The target is a DNA-directed RNA polymerase subunit alpha C-terminal domain-containing protein from *Vibrio*.

Target sequence: MKKQYLVSNHSFIQRSIKGLVIPPYAKDIPVSESLFNELKLLYPNILKYKVVEGEETQQSQEPEAEKATQKDALTLVAELELSASVNKALQTAQITEISQLTEMTSEDVIAVKGIAEAGLNEIVAALNAIGLTLKEGE

Starting minibinder sequence: SSEDVEELEIMLDTIAEVIQKIKRRLKTGDLSPKKRARLKRVLKNQQEQYEEIKAELEEALSQ

Predicted complex (target, then binder):
């Protein structure tokens, strides 16, 4: 009778012990019985622990075939949480992509009808929040 | 006035373009579940805004 000792990490924090790395959000990582018991002693509330009795309990399928986290990037101005007045001004100017904003200087943005210093500051803050900036002035 | 009508028409065209972009990304996209959920929310908000602006345009044209 064989037992499989499985550990899952439901947190964003990587855990390491005795050379075993348990990645963030890892599921059903097989470990030895001794390491399983040590992890339960060290991280009783952070990791999830399973014991499966029987043969070949190691799941061969990864939960997701793709880890497309880079596909999470914002691309549309509508995804920014700008005020209604700024949104309307950009819509009237037909500015819909964030890439359009990053190719504009601050002077270009302030020239848009309906955008003043407060609106410019909103746009700059929203871009900075996602690691972007307006184009450098000349 | 005619400037109000023109601005409303431009806004409708712009919002419609965004709606179509979102629909294409949802249909063809290699998207994480988080990004898919965000785009669906943005789509709903844009559709609601589209209907609001359309009603404003219809009112302006009926004057």
């Amino acid at each position: 009778m064989k037992k499989q000792y499985l550990v899952s990490n439901h947190s964003f924090i990587q855990r390491s012990i005795k050379g075993l790395v348990i990645p963030p959000y890892a599921k059903d990582i097989p470990v030895s019985e001794s390491l399983f018991n040590e992890l339960k002693l060290l991280y009783p509330n952070i990791l999830k622990y399973k014991v499966v009795e029987g043969e070949e309990t190691q799941q061969s399928q990864e939960p997701e075939a793709e880890k497309a986290t880079q596909k999470d990037a914002l691309t549309l101005v509508a995804e920014l949480e700008l005020s209604a007045s700024v949104n309307k001004a950009l819509q009237t100017a037909q500015i819909t992509e964030i890439s359009q904003l990053t190719e504009m200087t601050s002077e270009d943005v302030i020239a848009v009808k309906g955008i003043a210093e407060a609106g410019l500051n909103e746009i700059v803050a929203a871009l900075n929040a996602i690691g972007l900036t307006l184009k450098e002035g000349e | 006035s005619s400037e109000d009508v023109e601005e409303l028409e431009i806004m409708l065209d712009t919002i419609a373009e965004v709606i179509q972009k979102i629909k294409r990304r949802l249909k063809t996209g290699d998207l994480s579940p988080k990004k898919r959920a965000r785009l669906k929310r943005v789509l709903k908000n844009q559709q609601e805004q589209y209907e609001e602006i359309k009603a404003e345009l219809e009112e302006a044209l009926s004057q």

All structures and outcomes here are computed predictions, with no experimental backing.

The first trial changes V18->I in the binder's first helix, and predicted binding deteriorates. Valine rests against target T96, and isoleucine reaches Q91 as well. Binder R25 gains a salt bridge, but I10, I15 and V42 lose contact with target T92, Q91 and E79, respectively. In this setting, the extra methyl group may cost more nearby than it adds. The starting design remains the baseline.

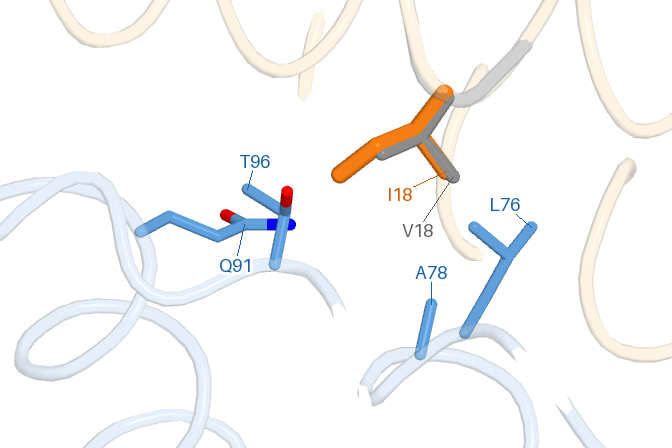
V18->I near target L76, A78, Q91 and T96, with the old side chain gray, the new one orange and target residues blue. Each close-up shows one of several predicted models, with close polar atoms joined by dashes; the text follows the consensus of the predictions, so the two can differ.

Incorporating R38->F and L39->Y in the second helix is expected to reduce affinity sharply. Originally, R38 forms a salt bridge with target E79 and a hydrogen bond to the backbone of D72, while L39 lies against E79. The variant yields no reliable complex and is dropped. Aromatic rings plausibly suit this acidic patch poorly, though neither change is tested alone.

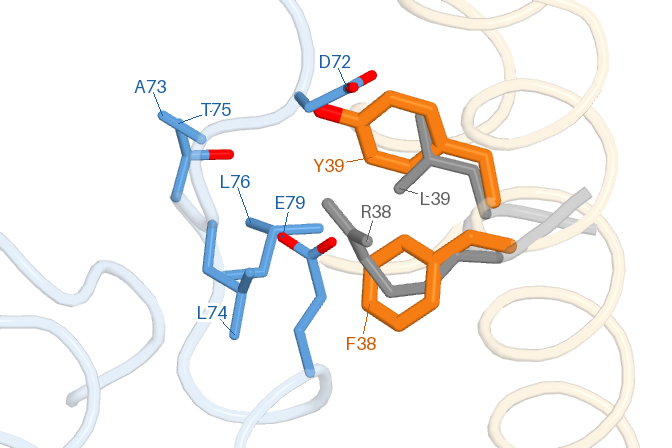
R38->F and L39->Y beside target D72, A73, L74, T75, L76 and E79.

Together, V18->I and K27->R appear to impair predicted binding. Neither residue at binder position 27 holds a steady contact. I18 again reaches target Q91, while binder I15 and T14 let go of it and I10 leaves target T92. The resemblance to the first trial points to position 18, and the baseline stands.

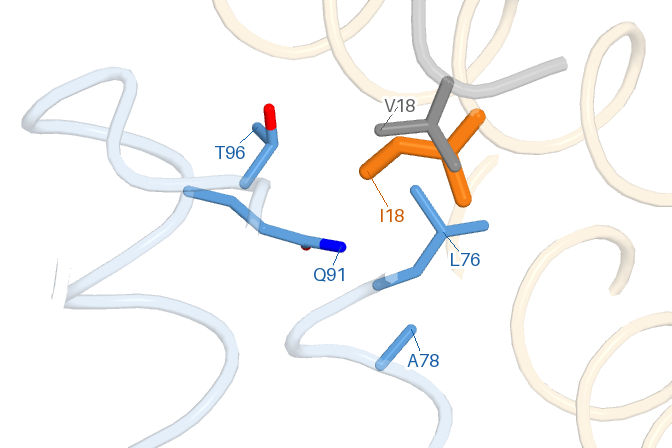
V18->I among target L76, A78, Q91 and T96.

With I10->F in the first helix, modelled binding falls below the baseline. Isoleucine touches target T92 and Q94, whereas phenylalanine keeps only Q94. The binder shifts, gaining some contacts but losing the salt bridge from its E7 to target K113 and the hold of T14 and I15 on target Q91. The ring probably fits this spot less well, and it is discarded.

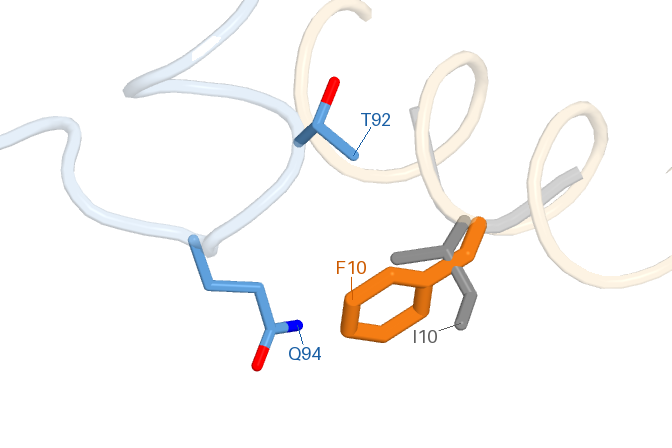
I10->F next to target T92 and Q94.

The V42->I variant is predicted to lose affinity. Both side chains sit in the second helix against target A78 and E79, so the added bulk finds no new partner. Neighboring contacts rearrange, with binder R38 gaining a bond to the backbone of target E79 but leaving L74. Valine, which seems to fill the space adequately, stays.

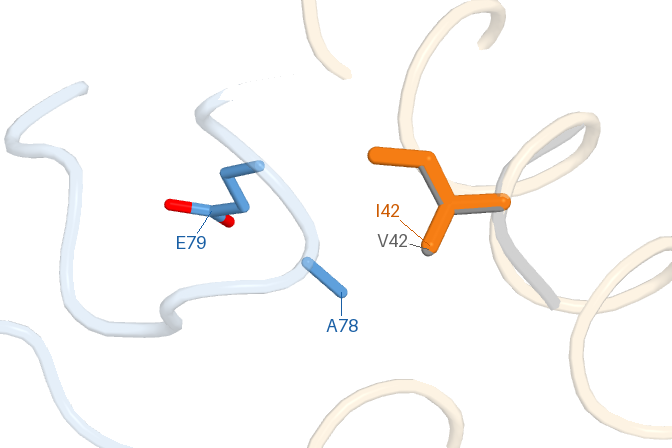
V42->I facing target A78 and E79.

Combining I10->L with the loop change D30->S probably gives a worse binder. Like phenylalanine, leucine retains target Q94 but misses T92, and binder position 30 only grazes target K71 in either form. Isoleucine's shape may matter here, although the loop change could also contribute. Neither is kept.

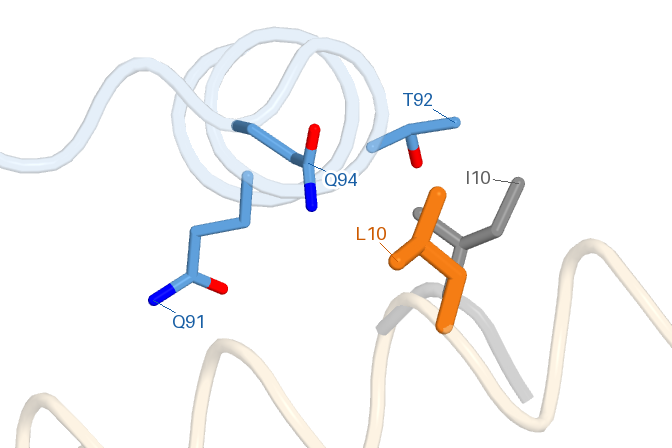
I10->L near target Q91, T92 and Q94.

After M11->L and K35->M, predicted binding improves. In the first helix, M11 touches only target K88, while L11 adds Q91 and T92. In the second, M35 gives up lysine's salt bridge to target E79 and backbone bond to A73, and lies against D72 and L74. The binder shifts, and its R25 takes over both polar contacts, while I10 leaves target T92 and I15 and T14 lose their earlier links to Q91. Better nonpolar packing may explain the gain, though it cannot be assigned to either change. This variant becomes the baseline.

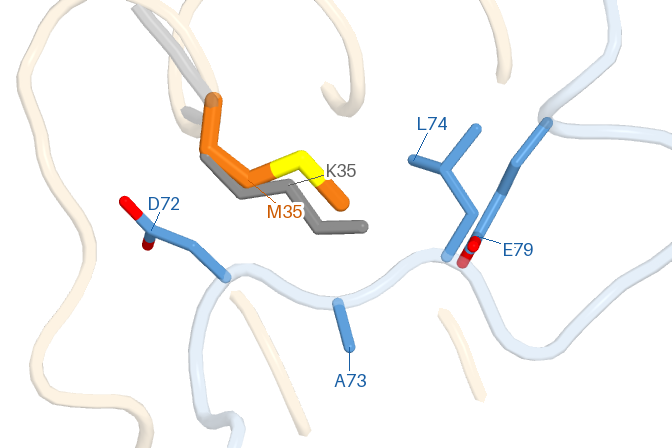
K35->M beside target D72, A73, L74 and E79.

Incorporating Q46->E is not expected to alter affinity appreciably. Glutamate preserves this second-helix residue's contact with target A78 and hydrogen bond to Q91, and adds a bond to N87. The cost of shedding water from a charged group may offset that addition. Q46 is retained.

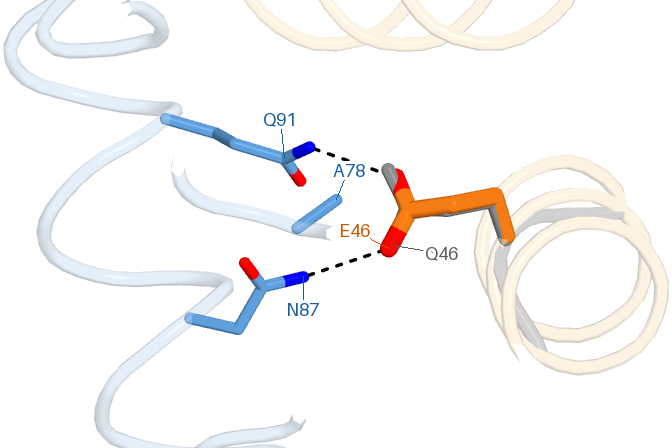
Q46->E near target A78, N87 and Q91.

Together, V18->E and R41->Q appear to impair predicted binding severely. In the baseline, V18 meets target T96 and R41 pairs with target E81, but the variant cannot be placed with confidence. A charge at a packing position and the loss of a salt bridge are both plausible causes. The baseline is unchanged.

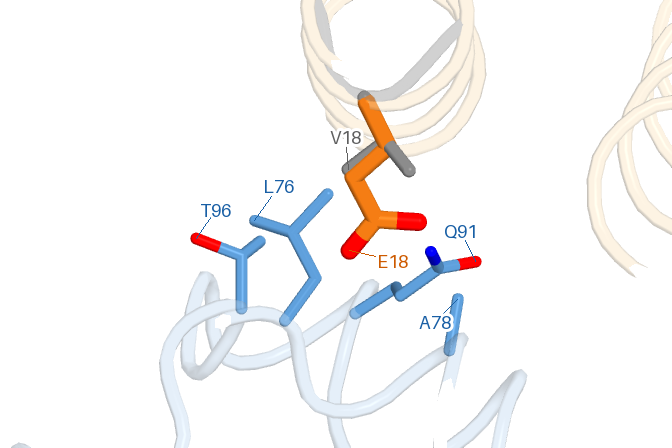
V18->E among target L76, A78, Q91 and T96.

With E17->M in the first helix, modelled binding stays level with the baseline. Glutamate has no consistent partner, whereas methionine reaches target T96. This contact is presumably too peripheral to matter, and the change is set aside.

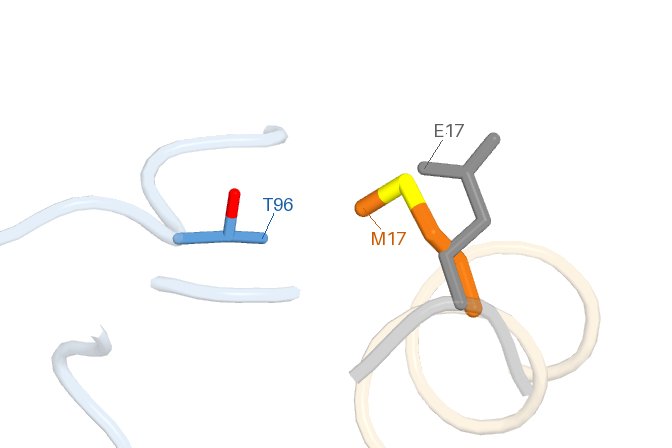
E17->M next to target T96.

The R41->M variant suffers a large predicted loss of affinity. Arginine's salt bridge from the second helix to target E81 disappears, and methionine finds no lasting replacement. Binder R38 and V42 also lose E81. R41 therefore seems to anchor this whole patch, which would also fit the result with glutamine there. Arginine stays.

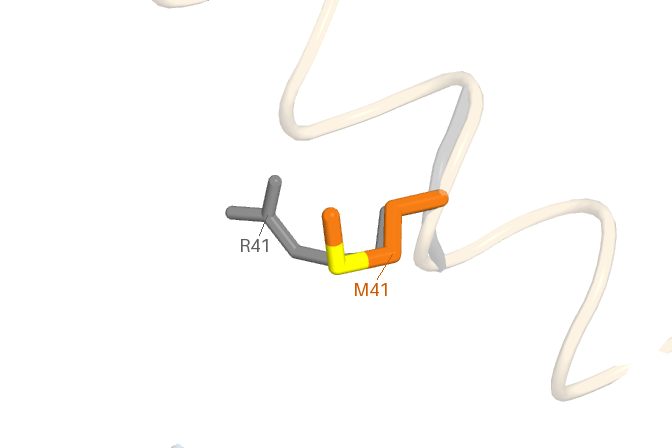
R41->M on the binder, with no target residue close enough to be drawn.

R38->N probably makes a worse binder. In the current baseline, arginine lies along target L74, bonds to the backbone of E79 and forms a salt bridge with E81. Asparagine only brushes L74 and E79, and binder E7 and L11 lose target T92. A short, neutral side chain apparently cannot replace arginine's reach and charge, so R38 remains.

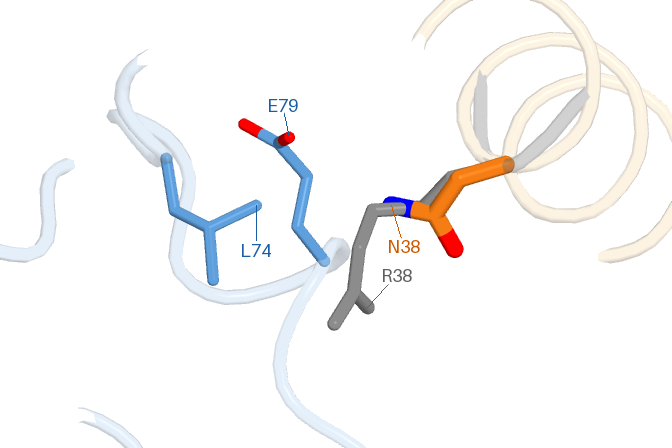
R38->N facing target L74 and E79.

After Q46->Y and Q49->H in the second helix, predicted binding deteriorates markedly. Y46 preserves the contacts with target A78 and Q91, while position 49 switches its hydrogen bond from target N87 to Q91. Binder L11, V42 and I53 lose target T92, E81 and K88, respectively. The rings may crowd the interface, but their separate effects are unknown. Both are dropped.

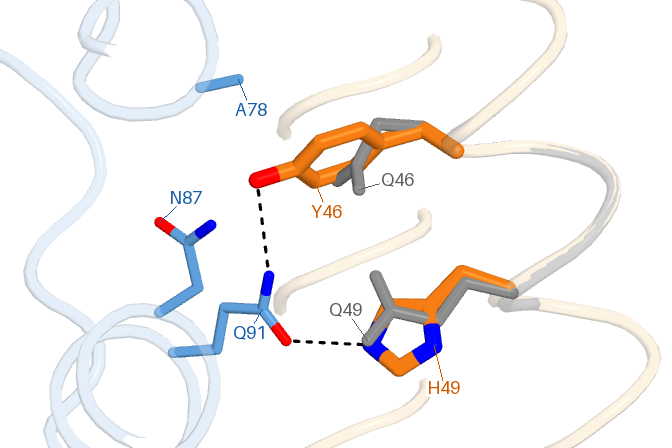
Q46->Y and Q49->H near target A78, N87 and Q91.

Incorporating I22->Y and R38->M is expected to reduce affinity greatly. I22, in the first helix, makes only glancing contact with target L76, whereas R38 engages L74, E79 and E81. No dependable binding arrangement emerges. Losing arginine is a likely cause, consistent with its other replacements, though tyrosine's bulk may contribute. The baseline holds.

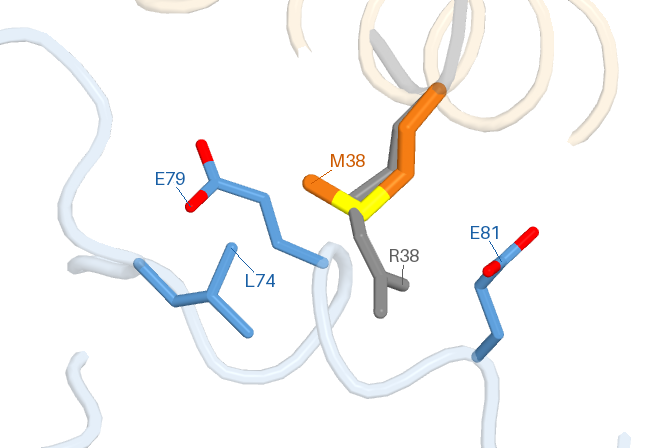
R38->M beside target L74, E79 and E81.

Together, V18->I and Q49->L appear to improve predicted binding. I18 spans target Q91 and T96, and L49 trades a hydrogen bond to target N87 for packing against K88, whose long side chain offers nonpolar surface. Binder Q46 picks up N87, while T14 leaves Q91. The I10 and I15 contacts that V18->I disrupted earlier are already absent, so it may now cost less, or Q49->L may outweigh it. Both enter the baseline.

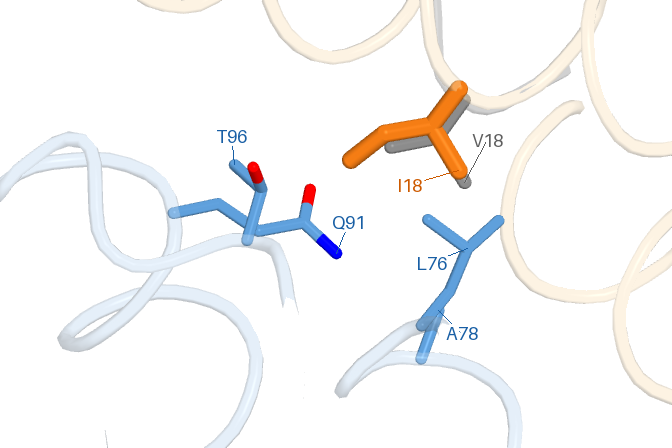
V18->I near target L76, A78, Q91 and T96.

With L31->D in the binder's loop, modelled binding rises above the baseline. Leucine only skims target K71 and D72, and aspartate sits close to the like-charged D72. The contacts do not explain this gain, since that pairing should repel. The change is kept.

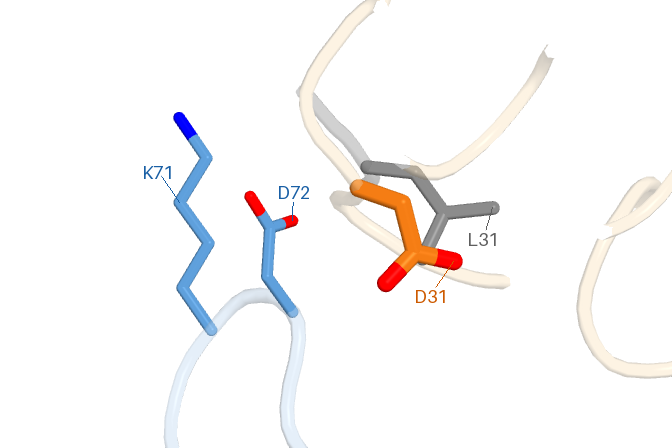
L31->D next to target K71 and D72.

The best design overall carries M11->L, V18->I, L31->D, K35->M and Q49->L. It has a confidently modelled interface and is predicted to bind far better than the start.

Final sequence: SSEDVEELEILLDTIAEIIQKIKRRLKTGDDSPKMRARLKRVLKNQQELYEEIKAELEEALSQ

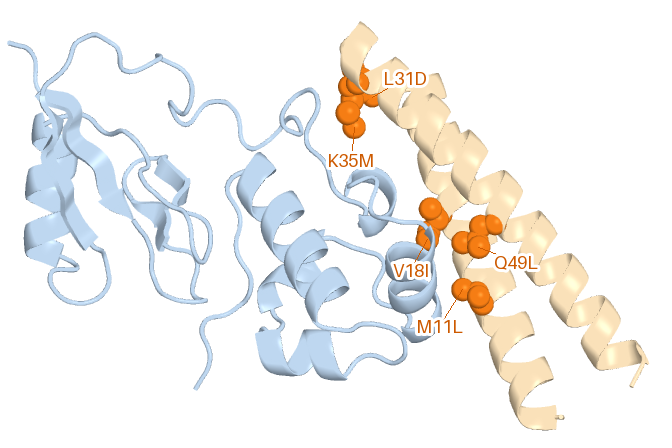
The final complex, with the target pale blue, the binder pale orange and side chains that differ from the start as orange spheres.

Against this target, the predictions favor positive charge facing its acidic residues. Binder R41 and R38 pair with target E81, and each is costly to replace alone, while R25 meets target E79 and K21 meets E97. Moderately sized nonpolar side chains supply the packing: binder L11 against target K88, Q91 and T92, I10 against Q94, M35 against D72 and L74, V42 against A78, and L49 against K88. Binder position 18 takes valine or isoleucine depending on its surroundings, position 46 accepts glutamine or glutamate for hydrogen bonding, and aspartate is preferred to leucine at 31 for reasons that remain unclear. The predictions argue against removing the arginines at 38 and 41, enlarging V42 or adding aromatic rings at the interface positions tried, though most of those rings came in paired changes.